Substitutions in a minibinder against a Roadblock/LAMTOR2 domain-containing protein

A phenylalanine in a loop between a helix and a strand marks the site on this Roadblock/LAMTOR2 domain-containing protein. The starting design, a minibinder of 92 residues, gathers several side chains around its ring. All structures here are predictions, and every effect on binding is computed from them rather than measured.

Target sequence: MPRGRKRRVKTMNVKKLTNATKILKEDLGEALIATDIWATQDGQSIVGINTQPQACALFNRITNYLAEALKASGFPELGRYYFIDLAENHMVVIIPLGTYQWGILLDTTKMQLGLLLNVVLPNALTAFTEAAAE

Starting design: DELIEALNKVLKKAKKALKKGKKKGEVIIVIFPPPKSEKERKRKEKILREILEYAKKKKKESGGKVIIVLPVFLGGKINEELFDEFLDFIAQ

Here is the predicted structure of the unmutated complex.
């Protein structure tokens, strides 16, 4: 019985998490460069499109740090997303949802930020939340 | 380390501007690496303005729940006008 909890989470949610990434790909089209959903516990990618394992570990640590810094400073909790702007019109969006986090690497020249904020991310959050419900 | 210093600097200034009762809600953090040119700086400022407008819209839709947009500029430089807009937003 040594690793049942971690293994159960991965097994039970993989199909729903894979479907969430497919919905994201449909919404973003060519603007989507890479995406991964990983476990918050260890930063290990569970599903993805053009997966980036080193990025998952990095952003998992960043997410945990941001959450701790906000708490220590008396701010509200880290919200539904955070954004990292990058060189060459790239952007990363991280959706932290308890046991999972979802990282999305985008080409900002191939989509509008308004569409991302008002359509794509709400759809992704809905699918992600339903997939994480167990 | 650079992220930590920049984040703590922004949090200290934003905490002074944050009013009582506005500590409920959520925080959207936007991280910007140092721009390599003035063109990149203006693009990052435009991105931040669009996210701020999104947060203002969602605050109205949520009946006043606070969505704080917290810009973090790596390298320690802060556009004063954008930061003032941010401070004005969280003071509401």
């Amino acid at each position: 019985m040594p690793r049942g909890r971690k293994r159960r989470v991965k097994t039970m949610n993989v199909k729903k998490l894979t479907n969430a990434t497919k919905i994201l790909k449909e919404d973003l089209g060519e603007a989507l460069i890479a995406t991964d959903i990983w476990a918050t516990q260890d930063g290990q990618s569970i599903v993805g499109i053009n997966t980036q394992p080193q990025a998952c570990a990095l952003f998992n640590r960043i997410t945990n740090y941001l959450a701790e810094a906000l708490k220590a400073s008396g701010f509200p909790e880290l919200g539904r997303y955070y954004f990292i702007d990058l060189a060459e019109n790239h952007m990363v969006v991280i959706i932290p949802l308890g046991t999972y986090q979802w990282g999305i690497l985008l080409d900002t020249t191939k989509m509008q930020l308004g569409l991302l904020l008002n359509v794509v991310l709400p759809n992704a959050l809905t699918a992600f939340t339903e997939a994480a419900a167990e | 380390d650079e992220l930590i210093e920049a984040l703590n600097k922004v949090l200290k200034k934003a905490k002074k501007a944050l009013k009582k009762g506005k500590k409920k809600g959520e925080v959207i953090i936007v991280i910007f690496p140092p721009p390599k040119s003035e063109k990149e700086r203006k693009r990052k400022e435009k991105i931040l303005r669009e996210i701020l407008e999104y947060a203002k819209k969602k605050k109205k839709e949520s009946g006043g729940k606070v969505i704080i947009v917290l810009p973090v500029f790596l390298g320690g430089k802060i556009n004063e006008e954008l930061f003032d807009e941010f401070l004005d937003f969280i003071a509401q």

The binder's first helix lies along the target's I62, Y65, A69 and S73 and reaches that phenylalanine, F75. Its first strand pairs with the target backbone at E77, G79, F83 and D85, and its second helix covers the target's F83, M91, L113 and L117. Each round alters the parent, meaning the best design so far, and is compared with it. Substitutions always refer to binder residues.

Round 1 introduces P33->T, and the result is a better predicted binder. In the loop after the binder's first strand, proline only rests against the target's D85. Threonine forms a backbone-to-backbone hydrogen bond with D85, adds another bond to that residue's backbone and packs against the target's L86. Proline has neither an amide hydrogen nor a hydroxyl to offer, so the gain probably comes from extending the strand pairing. This design becomes the parent.

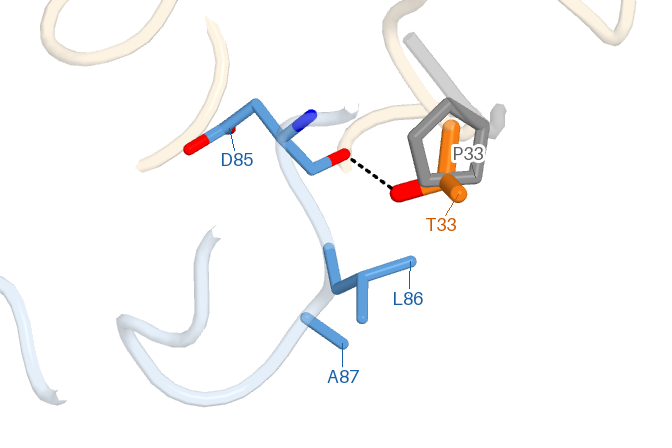
P33->T beside the target's D85, L86 and A87, with the old side chain in gray, the new one in orange and target residues in blue. Here and below, any dashes link polar atoms that lie close in one sampled model; the text counts only contacts that most of the models share.

Round 2 combines I4->S/V66->M, giving a design that is expected to be a much stronger binder. In the first helix, isoleucine's packing against the target's Y65 gives way to a hydrogen bond from serine. At loop position 66, valine has no steady contact, and methionine only grazes the target's P76. The binder's K44 also gains a bond to the target's D85 backbone, while its R43 loses links to D85 and L86. A small polar residue may suit the space beside the tyrosine, but the two effects are not separated. Both substitutions pass into the new parent.

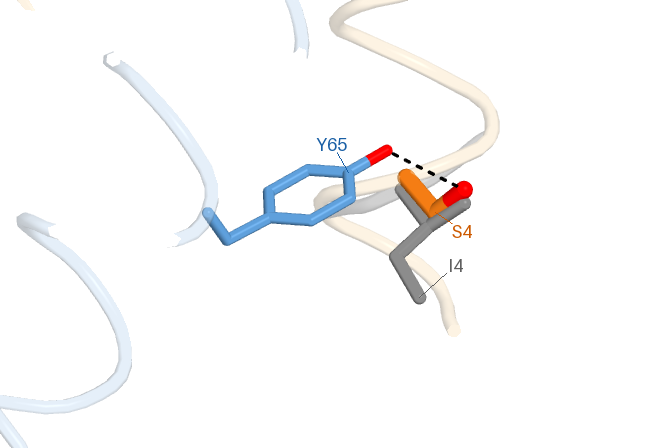
I4->S and the target's Y65.

In round 3, L18->M leaves predicted binding about the same. Leucine and methionine both lean on the target's F75 from the loop after the first helix, and either seems to supply the nonpolar surface that the ring needs. Added contacts from the binder's M66 and I68 to the target's P76 and F75 bring no clear benefit. The parent stays.

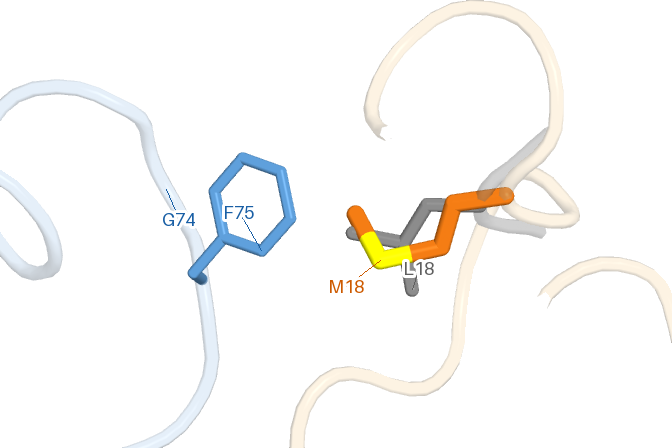
L18->M with the target's G74 and F75.

Round 4 tests I51->V in the second helix, and the variant is neither a better nor a poorer predicted binder. Isoleucine packs against the target's F83, whereas the shorter valine merely brushes its L117. The binder's I28 and V30 also cover F83, which may make this contact dispensable. The bond from the binder's K44 to the target's D85 backbone disappears as R43 regains its salt bridge with D85. Valine is not kept.

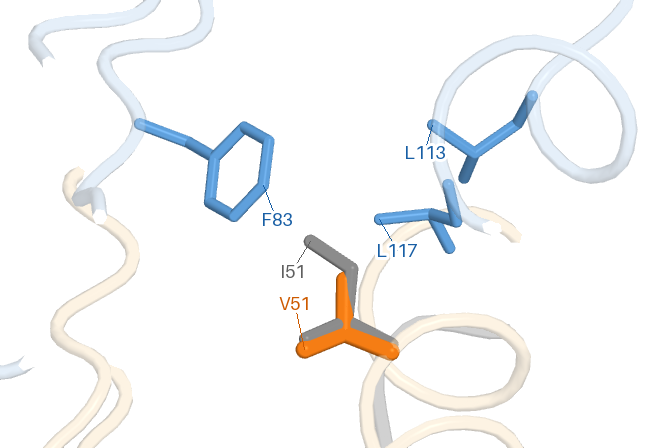
I51->V among the target's F83, L113 and L117.

With L7->V/I28->L in round 5, the design is expected to bind about as well as the parent. Position 7 in the first helix still meets the target's Y65, and position 28 in the first strand still meets its F83. Both replacements remain aliphatic, which apparently suffices against these aromatic rings. Neither is carried forward.

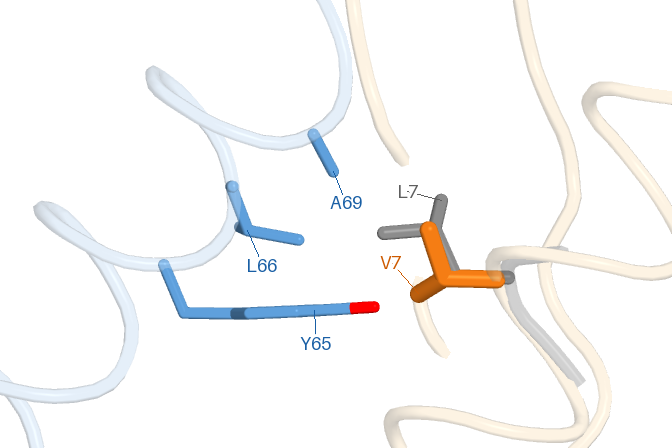
L7->V near the target's Y65, L66 and A69.

Round 6 pairs S4->K/T33->P and yields a far poorer predicted binder. Lysine lies against the target's Y65 without serine's hydrogen bond. Proline gives up threonine's bonds to the target's D85 backbone and its packing on L86, and the binder's K44 loses its bond to that backbone too. Round 1 suggests that proline accounts for part of the loss, but lysine's share is unknown. The parent is retained.

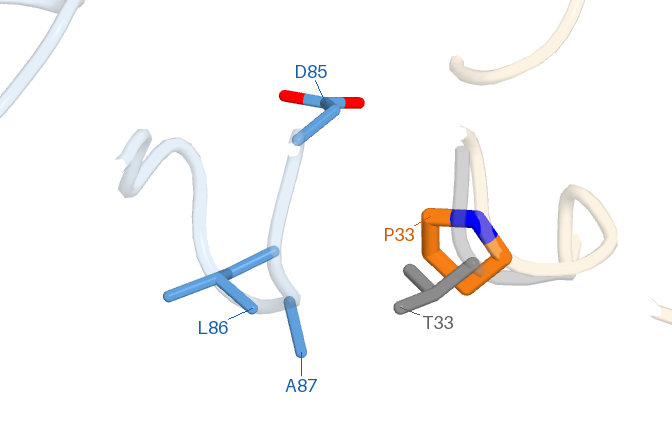
T33->P beside the target's D85, L86 and A87.

Round 7 makes S4->G/N8->L in the first helix, with essentially no change in expected binding strength. Glycine cannot make serine's side-chain bond and hardly reaches the target's Y65, while leucine loses asparagine's faint contact with the same ring. The hydrogen bond therefore looks optional, at least in this combination, and small size may matter more at position 4. The pair is set aside.

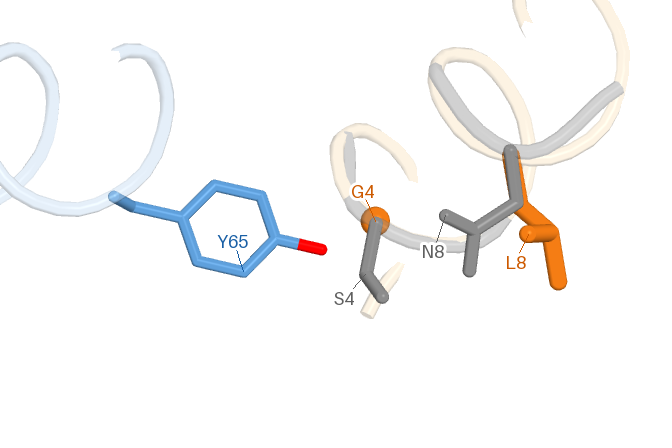
S4->G/N8->L and the target's Y65.

The round 8 variant, L11->H/E26->L, is expected to be a much weaker binder. In the first helix, L11 spans the target's A69 and F75, but histidine retains only F75. In the first strand, leucine keeps glutamate's contact with the target's G79 and adds R80. The binder also loses the packing of L7 on the target's Y65 and of K15 on F75, along with the backbone bond from V27 to E77. A polar ring may seat the helix poorly, although the change at position 26 could contribute. Both are dropped.

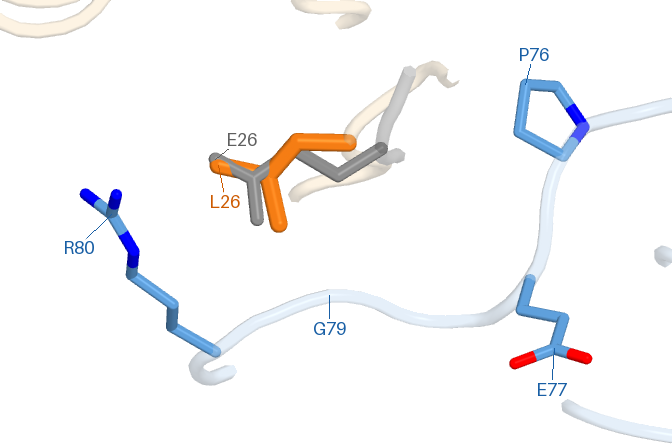
E26->L with the target's P76, E77, G79 and R80.

Round 9 tries I28->E, which makes a poorer predicted binder. The strand residue stops packing against the target's F83 and instead bonds to the backbone of its Y81. One hydrogen bond probably cannot repay the lost nonpolar contact and the cost of drawing a carboxylate away from water, a reading consistent with the tolerance of leucine in round 5. Isoleucine remains.

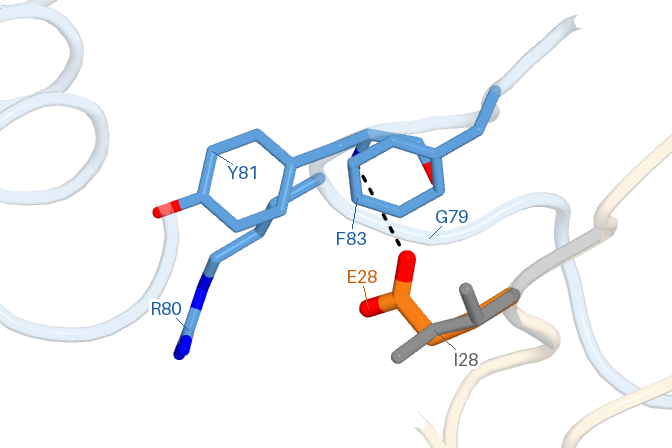
I28->E near the target's G79, R80, Y81 and F83.

A weaker binder is expected from I29->M in round 10. From the first strand, isoleucine reaches into a cluster of three target leucines, L66, L70 and L78. Methionine preserves the backbone bond to the target's F83 but touches only L66 and L70. The branched side chain likely fills this space better and may also favor the strand conformation. Renewed links from the binder's R43 to the target's D85 and L86 do not compensate, and the parent stands.

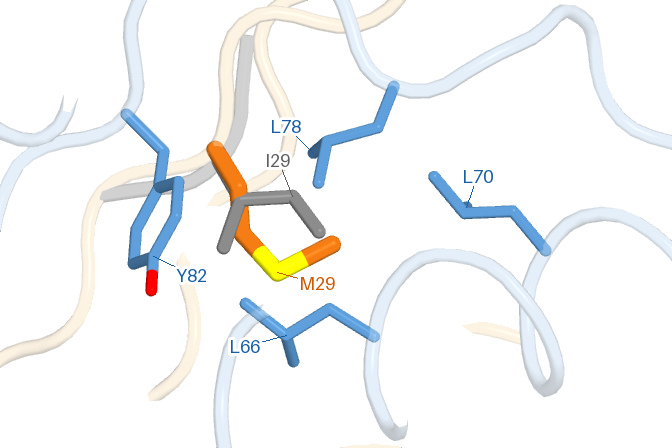
I29->M among the target's L66, L70, L78 and Y82.

Round 11 brings S4->I/V27->A, and the design is a much poorer predicted binder. Isoleucine returns to packing against the target's Y65 in place of a hydrogen bond. Alanine in the first strand retains valine's backbone bonds to the target's E77 and G79 and its contact with L70, but no longer reaches P76. Extra bulk at position 4 would fit rounds 2, 6 and 7, yet a gap at position 27 is also plausible. Neither substitution is adopted.

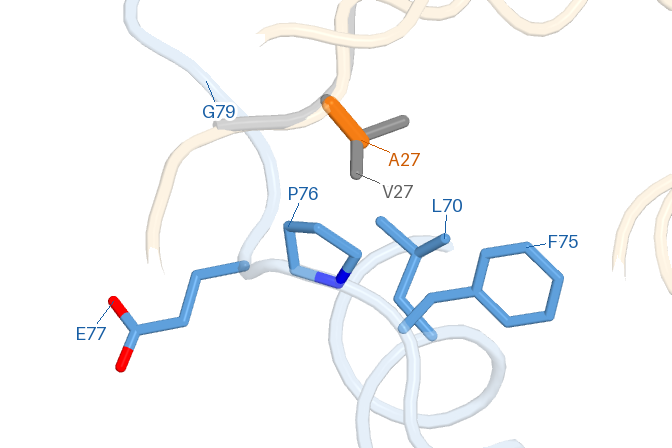
V27->A with the target's L70, F75, P76, E77 and G79.

In round 12, G25->W produces what is expected to be a weaker binder. Glycine, in the loop before the first strand, only skims the target's P76 and E77, whereas tryptophan packs against P76. The binder's L18 and V27 gain contacts with the target's P76 and F75, respectively, but its L11 loses the target's A69. The large ring may displace the helix, or the loop may need glycine's flexibility. The parent keeps its glycine.

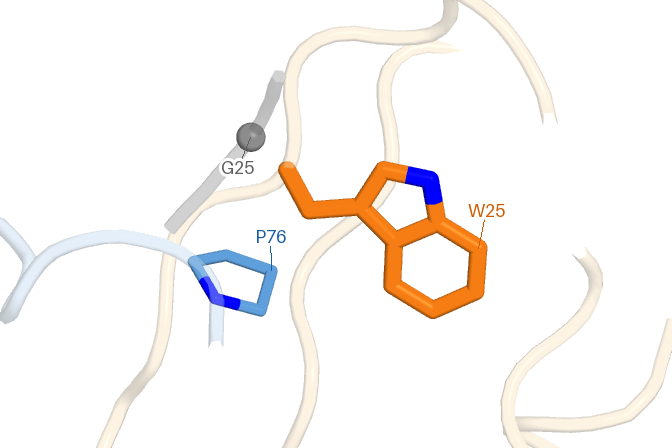
G25->W and the target's P76.

Round 13 substitutes I31->V/I68->L, and a far poorer predicted binder results. Valine in the first strand keeps isoleucine's backbone bonds to the target's F83 and D85 and its packing on I84. In the second strand, position 68 shifts from the target's P76 to F75. The binder's K44 and R43 trade bonds around the target's D85, much as in the neutral round 4. These modest changes do not explain so large a loss, and the pair is discarded.

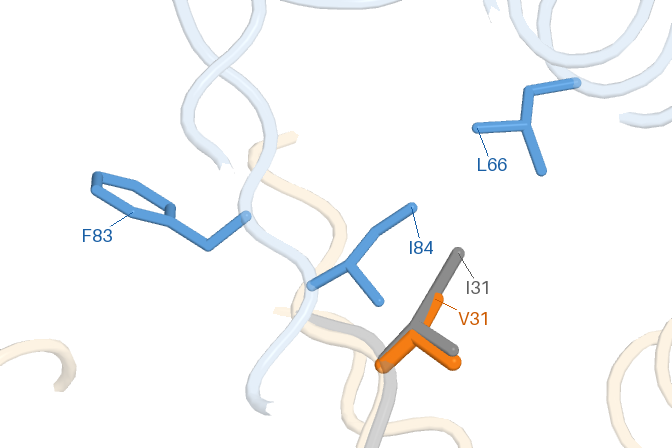
I31->V beside the target's L66, F83 and I84.

With V30->R/E40->L, the round 14 design is expected to be a far weaker binder. In the parent, V30 in the first strand packs against the target's F83, and E40 in the second helix lies at the fringe of its A87 and E88. The variant cannot be placed reliably on the target, so its contacts are unknown. A long, charged side chain crowded against F83 is a plausible cause, though it is not tested alone. The parent is unchanged.

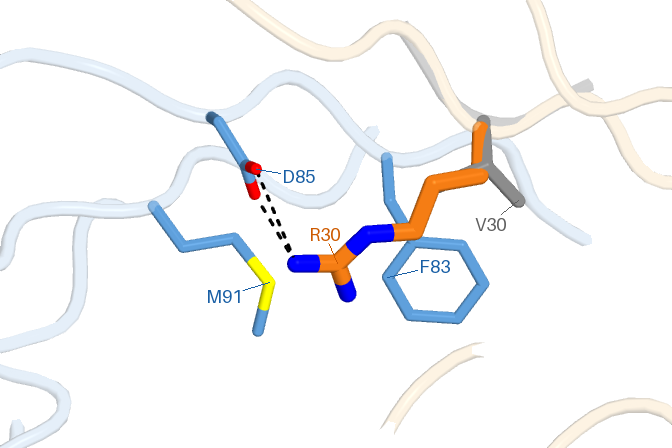
V30->R near the target's F83, D85 and M91.

Round 15 applies L11->K, which gives a much poorer predicted binder. Lysine still touches the target's F75, packs against and bonds to S73, and bonds to the backbone of A69, but it loses leucine's packing on A69. The new hydrogen bonds apparently cannot offset placing a charge in this largely nonpolar spot. Histidine lost the same A69 contact in round 8, which supports a preference for a hydrophobic residue. Leucine stays.

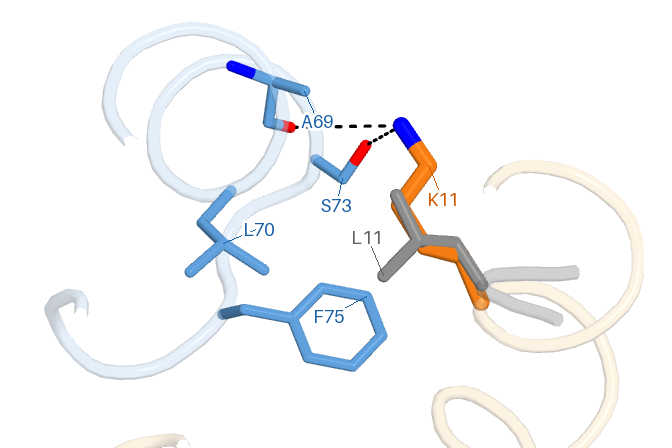
L11->K among the target's A69, L70, S73 and F75.

Round 16 joins F32->V/K58->R, and this design is expected to be a stronger binder. At the end of the first strand, phenylalanine packs against the target's D85, which valine scarcely touches. In the second helix, lysine has no steady contact, while arginine lies against the target's R80 despite their like charges. The binder's K44 loses its bond to the target's D85 backbone. Arginines can stack their flat guanidinium groups, and valine suits a strand, but the contacts do not settle which substitution helps. Both are kept.

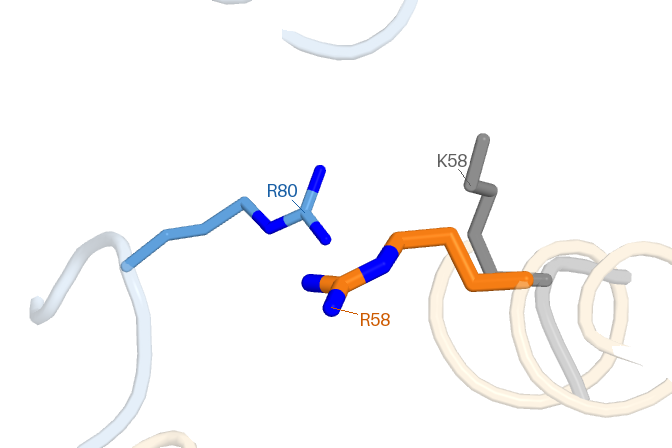
K58->R and the target's R80.

The round 16 design is the best overall and carries I4->S/F32->V/P33->T/K58->R/V66->M. It has a confidently modelled interface and is a far better predicted binder than the starting design.

Final design: DELSEALNKVLKKAKKALKKGKKKGEVIIVIVTPPKSEKERKRKEKILREILEYAKKRKKESGGKMIIVLPVFLGGKINEELFDEFLDFIAQ

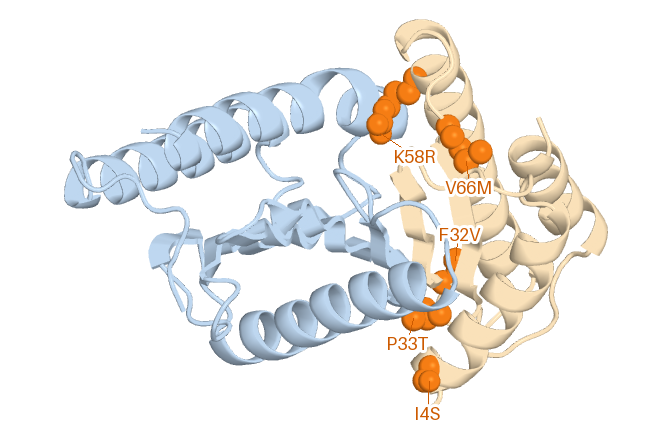
The whole final complex, with the target in pale blue, the binder in pale orange and the side chains that differ from the start as orange spheres.

Against this target, the predictions favor a binder strand that pairs with the target backbone at E77, G79, F83 and D85, with threonine rather than proline at binder position 33. They favor isoleucine at binder position 29 for the target's leucine cluster, an aliphatic residue at 28 against the target's F83, and leucine at 11 across the target's A69 and F75. On evidence from paired substitutions only, they also favor a small residue at binder position 4, valines at 27 and 30, isoleucines at 31 and 68, and valine at 32 together with arginine at 58. Binder positions 7, 18 and 51 tolerate the conservative nonpolar swaps tried. The changes to avoid, by these predictions, are a charge at binder position 11 or 28 (and probably 30), methionine at 29 and tryptophan at 25. At positions 11 and 28, new hydrogen bonds are not expected to make up for lost hydrophobic packing.